Side-chain swaps in a nanobody against an actinomycete ribonuclease

The target was a ribonuclease from Actinomycetes: MSRAANATLLPELRLAAQTGSRLIAGIDEVGRGALAGPVTVGVVVFDLRQLPQEVQSSGAGVWAPLDGVRDSKLLSAAARQQWQPSICDHAEAYSVQHSSPETIDAVGLTAALGAAGRAGLAAVHEQLGRPVDHVILDGVHDWLNAAVPVLTMPKADTQALSVACASVLAKVQRDGLMTQLAAEHPEFCWESNKGYGSAVHREAIRASGPTEHHRRSWSLGLEPLPGL

The starting nanobody, numbered sequentially rather than by an antibody scheme, was: QLQLVESGGGLVQAGGSLRLSCTASGFYTAIGWFRQGPGKEREFVASIDVATDRPYYADSVKGRFTISRDNAKNTLYLQMNSLKSEDTAVYYCATMTSFTPRRGRAGGYDYWGKGTRVTVSS

Predicted complex (target, then binder):
């Protein structure tokens, strides 16, 4: 449906009303299913006490400077890049962290996500000079294992503005990294497929073999190569 | 493995120009130049956000220095025009792998080159 709603601060405001939380971090990941490149975690913190009165009083949770931010997959690449400065200007703190394919191969995807997410929380805690009061984590499973309270929320990137903003930052930064890596390995078409398993990407893996940027512990759809 | 190699430093007369290069490979979200003059702390000069190609400059170099990047060659450039004696410093290339609001601070950068010396004579 082309009329999908934009994310708002209603989930954050509801969590604040229920728990007394003020500093709320939204967290989302990108690249979980990719064959190459990092898995990436975005963290965006809002201070609910610093919001304009009309955001809290309107009952809609719409914050004008960020009205239009939604699930990063529903925004064009140009729109995502245009949103990054506004998100960075209005967030109380933010961070994007990556776990490399080597880390994923060494410790597994879930542990690699947790490491990136905790590094992102540590970075925002340093920026704030204190911990956040609560995390809203996209999905149903808590892979974060944080020392602060975590609310898991399915499809949080379509509902919670903090999570939507985190998804946009993570997507912009990961896509930029994949474009950077494509210069070293143009045959994989990472500028287009972002490391995901397109037909072109799989064909290139078969023809050239996997690189150091591939998740080499994963099934890449190949017959075993020498040294695998 | 991330490796940073600077080049292009040297002796130049005031008012002259010099172009610094840095080859860099691997993961990074921002890349830039810092400098350290005699008896001074390391200071920010300029950087590029890799995802957006947006440059950022210290006030002291705006209008005189231009930062650019050639992704195909994995090379960062700093074009330094209208050089002044206060630009004399060791210039360091640096990268950060996380994206945070520390672009203008040395503490936000994870990897550093060995530096290239620029001397501006009067």
């Amino acid at each position: 449906m082309s009329r999908a709603a934009n994310a708002t601060l209603l989930p954050e405001l509801r969590l604040a009303a229920q728990t007394g939380s003020r500093l709320i971090a939204g967290i989302d990941e990108v690249g979980r299913g990719a064959l190459a490149g990092p898995v990436t975690v975005g963290v965006v913190v809002f201070d609910l006490r610093q919001l304009p009165q009309e955001v809290q009083s309107s009952g809609a949770g719409v914050w004008a400077p960020l009205d239009g931010v939604r699930d990063s997959k529903l925004l064009s690449a140009a729109a995502r890049q245009q949103w990054q400065p506004s998100i960075c200007d209005h967030a109380e703190a933010y961070s994007v962290q990556h776990s490399s394919p080597e880390t994923i191969d060494a410790v597994g995807l879930t542990a690699a996500l947790g490491a990136a997410g905790r590094a992102g929380l540590a970075a925002v805690h340093e920026q704030l000079g204190r911990p956040v009061d609560h995390v809203i984590l996209d999905g149903v499973h808590d892979w974060l294992n944080a020392a602060v309270p975590v609310l898991t929320m399915p499809k949080a990137d379509t509902q919670a503005l903090s999570v939507a903003c985190a998804s946009v930052l993570a997507k912009v930064q990961r896509d930029g990294l994949m474009t950077q890596l494509a210069a070293e390995h143009p045959e994989f078409c990472w500028e287009s497929n972002k490391g995901y398993g397109s037909a072109v990407h799989r064909e290139a893996i078969r023809a050239s073999g996997p690189t150091e940027h591939h998740r080499r512990s994963w099934s890449l759809g190949l017959e075993p190569l020498p040294g695998l | 493995q991330l490796q940073l190699v600077e080049s292009g430093g040297g002796l130049v007369q005031a008012g002259g120009s010099l172009r610094l290069s840095c080859t860099a490979s691997g993961f990074y979200t921002a890349i830039g130049w810092f400098r350290q003059g005699p008896g001074k702390e390391r200071e920010f000069v300029a950087s590029i956000d890799v995802a957006t190609d947006r440059p950022y400059y210290a006030d002291s170099v705006k209008g005189r220095f231009t930062i650019s990047r050639d992704n195909a060659k994995n090379t960062l450039y700093l074009q330094m025009n209208s050089l002044k004696s206060e630009d004399t410093a060791v210039y360091y290339c640096a990268t950060m792998t996380s994206f945070t609001p520390r672009r203008g601070r040395a503490g936000g950068y994870d990897y550093w080159g060995k530096g290239t010396r620029v001397t501006v004579s009067s």

All structures and outcomes here are a model's predictions, plausible but untested by experiment.

The first trial was Gly26Ile/Phe27Lys, and predicted affinity fell steeply. Binder Phe27 had rested against target Pro38, Ser100, Pro101, Leu177 and Leu181, while binder Gly26 had only grazed the surface. The variant could not be placed reliably. A charge on that largely nonpolar patch was a plausible cause, but so was losing the flexible glycine. The starting sequence remained the working design.

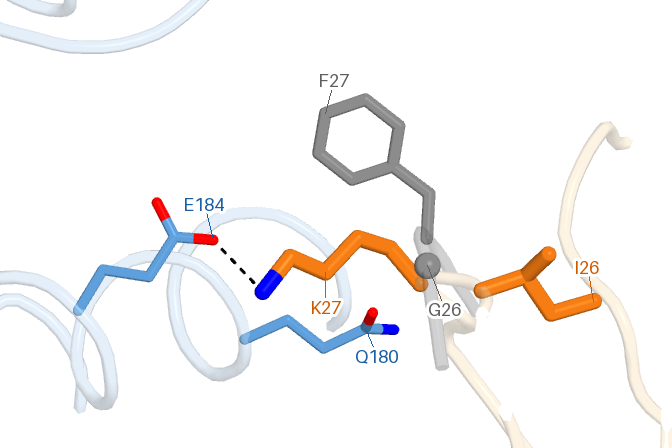
Gly26Ile/Phe27Lys near target Gln180 and Glu184, with the old binder laid onto the new pose, old side chains in gray, new ones in orange and target residues in blue. Here and below, any dashes link polar atoms that lie close in one sampled model; the text follows the consensus of the predictions, so the two can differ.

With Thr97Leu in place, the modelled binder engaged the target about as well as the working design did. Both side chains only brushed target His98, so the extra bulk apparently offered little. Binder Thr29 picked up target Leu177, but the swap was not kept.

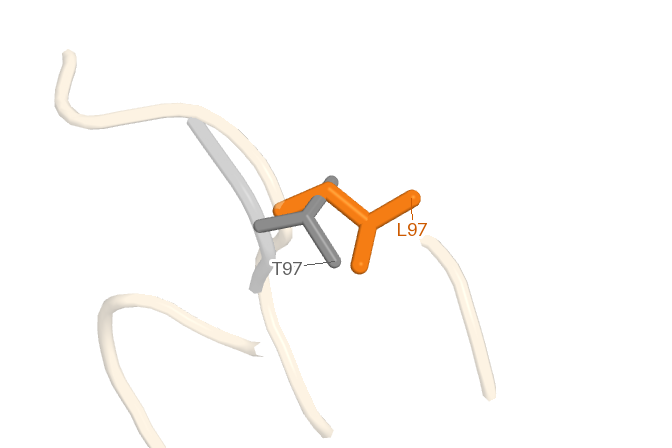
Thr97Leu, with no target residue close enough to be drawn.

Carrying Gly108Ala, the binder outperformed the working design in the prediction. Neither residue touched the target consistently, but binder Arg102 settled against target Gln127 and binder Arg105 formed a salt bridge with target Glu126, while binder Thr100 left target Ser95. Alanine restricts the backbone more than glycine, so it may have steadied the loop bearing these residues. The swap was kept.

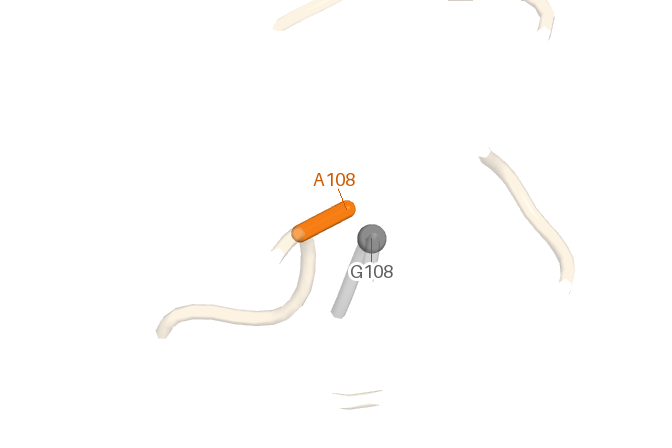
Gly108Ala, with no target residue within drawing range.

Arg54Tyr/Phe99Glu likely disfavored complex formation, and by a wide margin. Binder Phe99 had nestled among target Gln84, Cys88, Tyr94, Val96 and Gln173, its backbone hydrogen-bonded to that of Val96, whereas binder Arg54 had merely skimmed target Pro85. No dependable binding arrangement emerged. Burying a carboxylate in place of the ring would be costly, although the paired swaps left the blame unproven. Both were dropped.

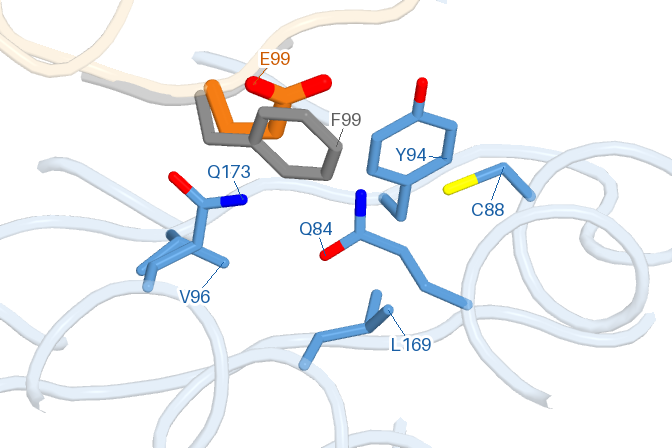
Phe99Glu with target Gln84, Cys88, Tyr94, Val96, Leu169 and Gln173.

According to the prediction, the Arg54Thr/Arg102Ser variant bound better than the working design. Binder Arg102 had lain against target Gln127 and hydrogen-bonded to its backbone. Serine hardly reached that residue, and binder Thr54 lost the faint touch on target Pro85. Elsewhere, binder Thr29 and Ala51 gained target Leu177 and Gly176, respectively, while binder Tyr28 stopped leaning on target Gln180. These exchanges did not clearly explain the gain. Both swaps were carried forward.

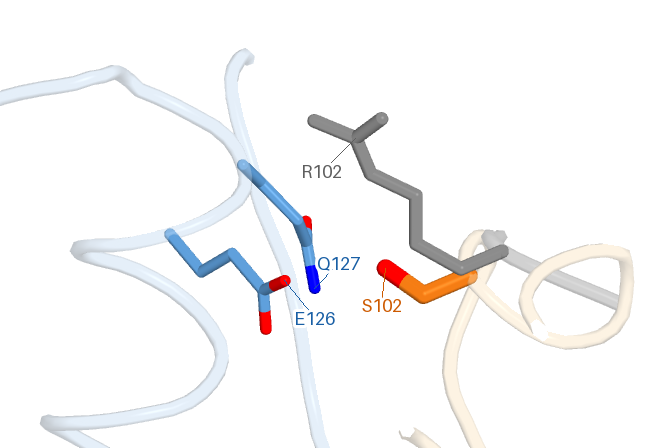
Arg102Ser beside target Glu126 and Gln127.

In silico, Pro55Thr/Thr97Leu left affinity essentially unaltered. Binder position 55 made no lasting contact either way, and the leucine again only grazed target His98. Binder Asp49 gained a hydrogen bond to target Gln84, and binder Ala51 shifted from target Gly176 to Val172, without evident net benefit. Neither swap was retained.

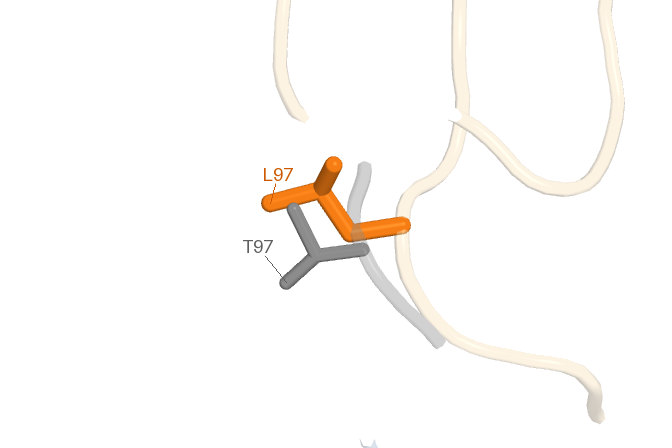
Thr97Leu, with no target residue near enough to show.

Predicted affinity for the Val50Tyr/Arg103Phe variant went down. Binder Val50 had fitted against target Leu177 and Gln180, with a hydrogen bond from its backbone to the latter. Tyrosine kept only a light touch on Gln180, suggesting that the ring was too large for the site. However, binder position 103 also lost its slight contact with target Tyr94, and binder Thr100 lost a hydrogen bond to target Gln127, so the cause was uncertain. The pair was discarded.

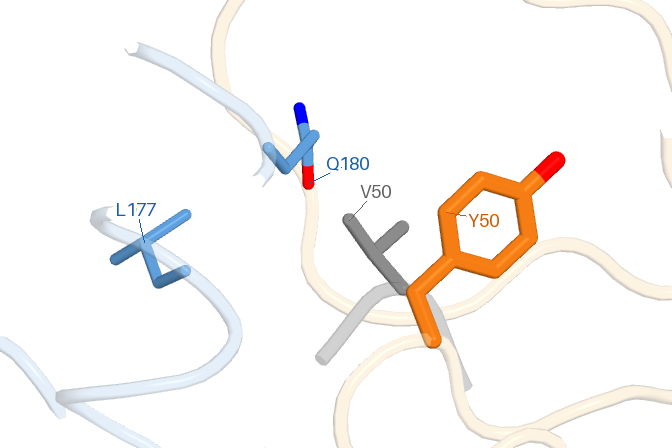
Val50Tyr beside target Leu177 and Gln180.

With Thr97Leu tried alone on the updated working design, the target was engaged about equally well in the model. This time the leucine did sit against target His98, and binder Phe27 and Tyr28 gained contacts with target Leu181 and Gln180, respectively. Losses at binder Ala51 and Thr100 may have offset this, and the swap was left out.

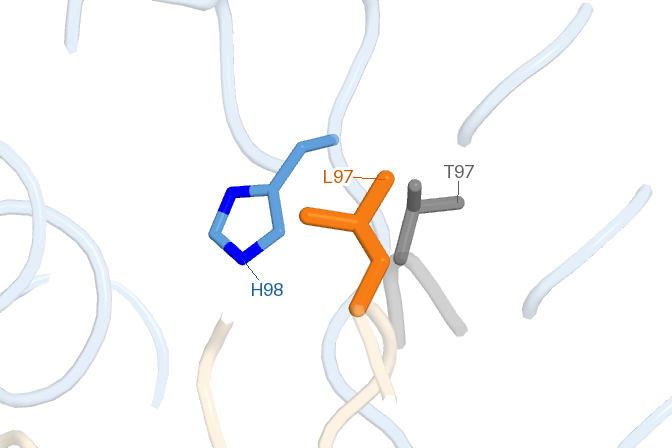
Thr97Leu next to target His98.

With Thr97Leu/Ser102Arg in place, the binder was predicted to roughly match the working design. Leucine again met target His98, and the restored arginine made a salt bridge with target Glu126 while resting on Gln127 and hydrogen-bonding to its backbone. Exposed polar interactions often barely repay the cost of shedding water and ordering a long side chain, which may have applied here. Neither swap was adopted.

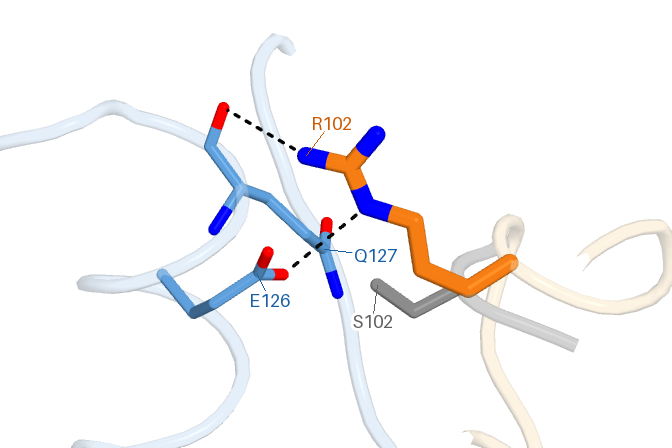
Ser102Arg with target Glu126 and Gln127.

Ala30Ile/Gly104Arg likely favored complex formation. Neither binder position held a steady contact before or after, so the effect was presumably indirect, perhaps through loop shape. Binder Tyr28 returned to target Gln180, binder Asp49 hydrogen-bonded to target Gln84, and binder Ala51 moved from target Gly176 to Val172. Meanwhile, binder Thr29 lost target Leu177 and binder Thr100 lost its hydrogen bond to target Gln127. Both swaps entered the working design, though neither could be credited alone.

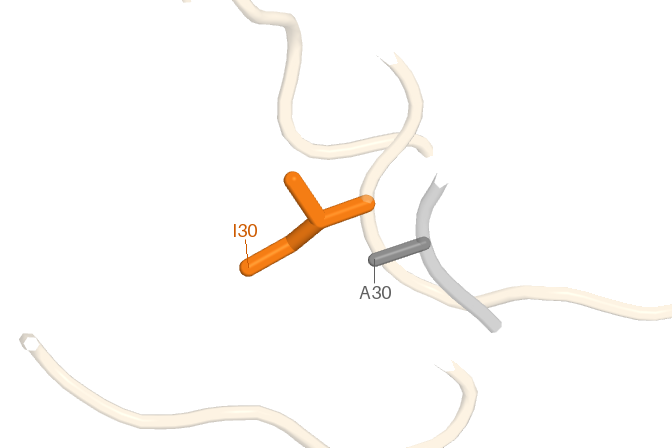
Ala30Ile, with no target residue close enough to appear.

According to the prediction, the Ser102Arg variant bound much like the working design. Where serine had just grazed target Gln127, arginine lay against it and formed a salt bridge with target Glu126. Binder Arg105 already paired with that glutamate, so a second positive charge may have had little to add. The serine stayed.

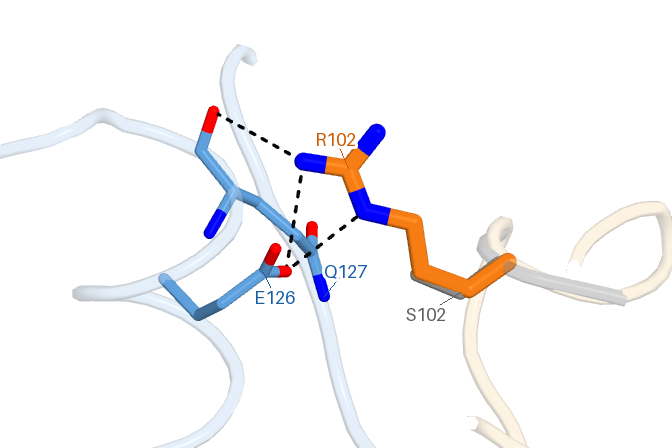
Ser102Arg near target Glu126 and Gln127.

In silico, Phe99Leu/Arg103Leu lowered affinity. Binder Leu99 preserved the backbone hydrogen bond with target Val96 and still touched Tyr94, Val96 and Gln173, but no longer reached target Gln84 and Cys88. It seemed too small to fill the space the ring had occupied. Binder Thr29 also left target His98, and the swap at position 103, which removed a glancing contact with target Tyr94, may have contributed. Both were rejected.

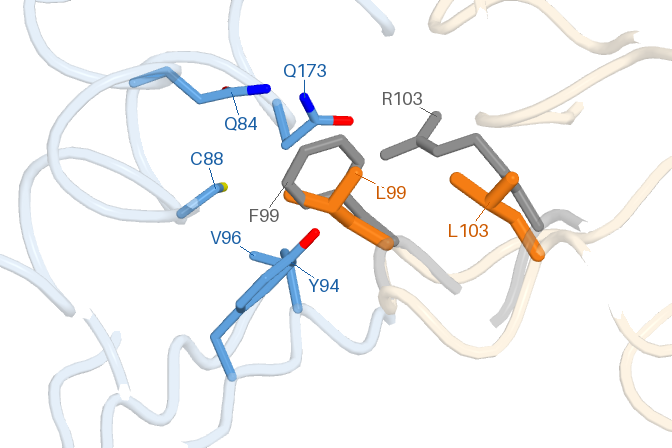
Phe99Leu/Arg103Leu with target Gln84, Cys88, Tyr94, Val96 and Gln173.

Predicted affinity for the Phe99Glu/Arg105Gly variant dropped sharply. The swaps removed both the ring lodged by target Tyr94 and Val96 and the arginine paired with target Glu126, and the model found no convincing placement. Both trials containing Phe99Glu had ended this way, pointing to a poor tolerance for negative charge there, though neither isolated it. The working design was unchanged.

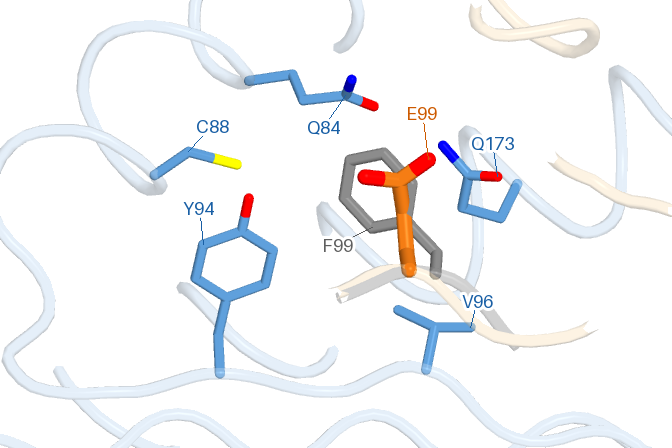
Phe99Glu with target Gln84, Cys88, Tyr94, Val96 and Gln173.

With Thr52Ile/Thr100Val in place, predicted engagement of the target was about the same. At binder position 52, isoleucine traded light touches on target Gln81, Gln84 and Val172 for firmer contact with Gln81. Valine sat on target Ser95 just as threonine had, suggesting that the hydroxyl was dispensable. Binder Ser98 gained a hydrogen bond to target Gln97, but binder Val50 slipped off target Gln180 and the salt bridge from binder Arg105 disappeared. The swaps were not taken forward.

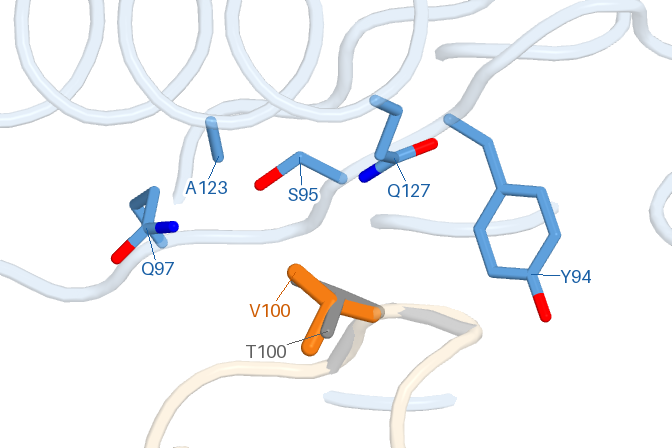
Thr100Val among target Tyr94, Ser95, Gln97, Ala123 and Gln127.

Carrying Tyr28Thr/Asp49Ser, the modelled binder fell far short of the working design. Binder Tyr28 had lain against target Gln180 and hydrogen-bonded to it through its own backbone, while binder Asp49 had hydrogen-bonded to target Gln84 and Gln173. The shorter replacements scarcely reached these glutamines, and binder Thr29 and Val50 lost their hold on target His98 and Gln180. Lost reach probably loosened this whole region, though the two swaps could not be separated. Neither was kept.

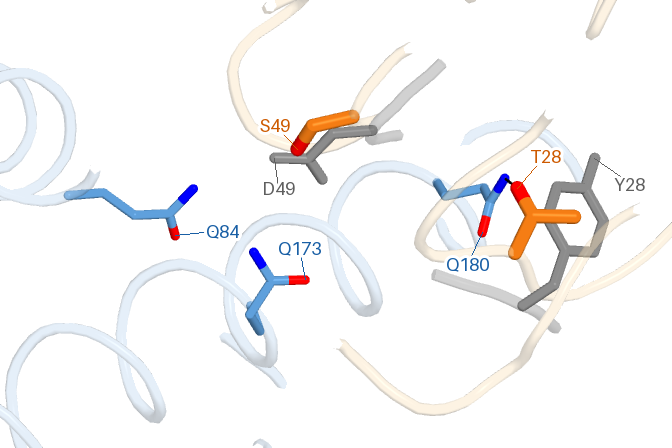
Tyr28Thr/Asp49Ser with target Gln84, Gln173 and Gln180.

The best design overall carried Ala30Ile/Arg54Thr/Arg102Ser/Gly104Arg/Gly108Ala. Its interface was modelled with confidence, and it was predicted to bind far better than the starting nanobody.

Its sequence was: QLQLVESGGGLVQAGGSLRLSCTASGFYTIIGWFRQGPGKEREFVASIDVATDTPYYADSVKGRFTISRDNAKNTLYLQMNSLKSEDTAVYYCATMTSFTPSRRRAGAYDYWGKGTRVTVSS

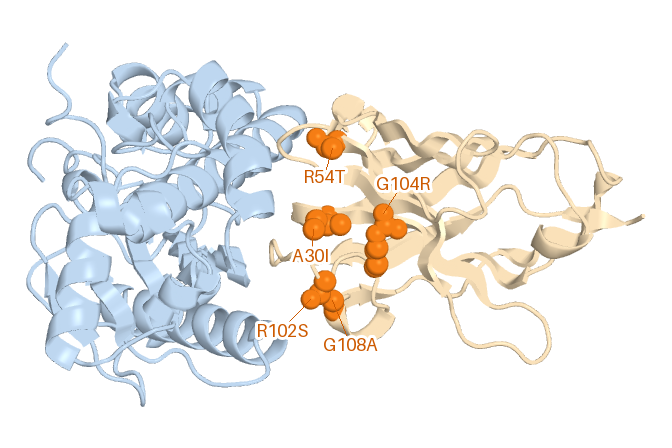
The whole final complex, with the target in pale blue, the binder in pale orange and side chains that differ from the start as orange spheres.

The predictions favored a binder with a large aromatic residue at position 99, filling the space by target Cys88, Tyr94 and Val96 and pairing its backbone with the target strand. They also favored keeping binder Phe27 on target His98 and Leu177, binder Tyr28 and the compact Val50 on target Gln180, and a hydrogen-bond acceptor at binder position 49 long enough to reach target Gln84 and Gln173. Each of these preferences was inferred from paired swaps. Binder Thr29, Ala51, Asn71, Asn74, Thr100 and Pro101 completed the interface, along with the salt bridge from binder Arg105 to target Glu126.

The changes to avoid appeared to be a charge at binder position 27 or 99, smaller side chains at 28, 49 or 99, and a bulky ring at 50. Extra contacts from leucine at 97 or arginine at 102 brought no clear benefit. The predicted gains came from leaving the central contacts intact and changing residues at the rim or just outside the interface.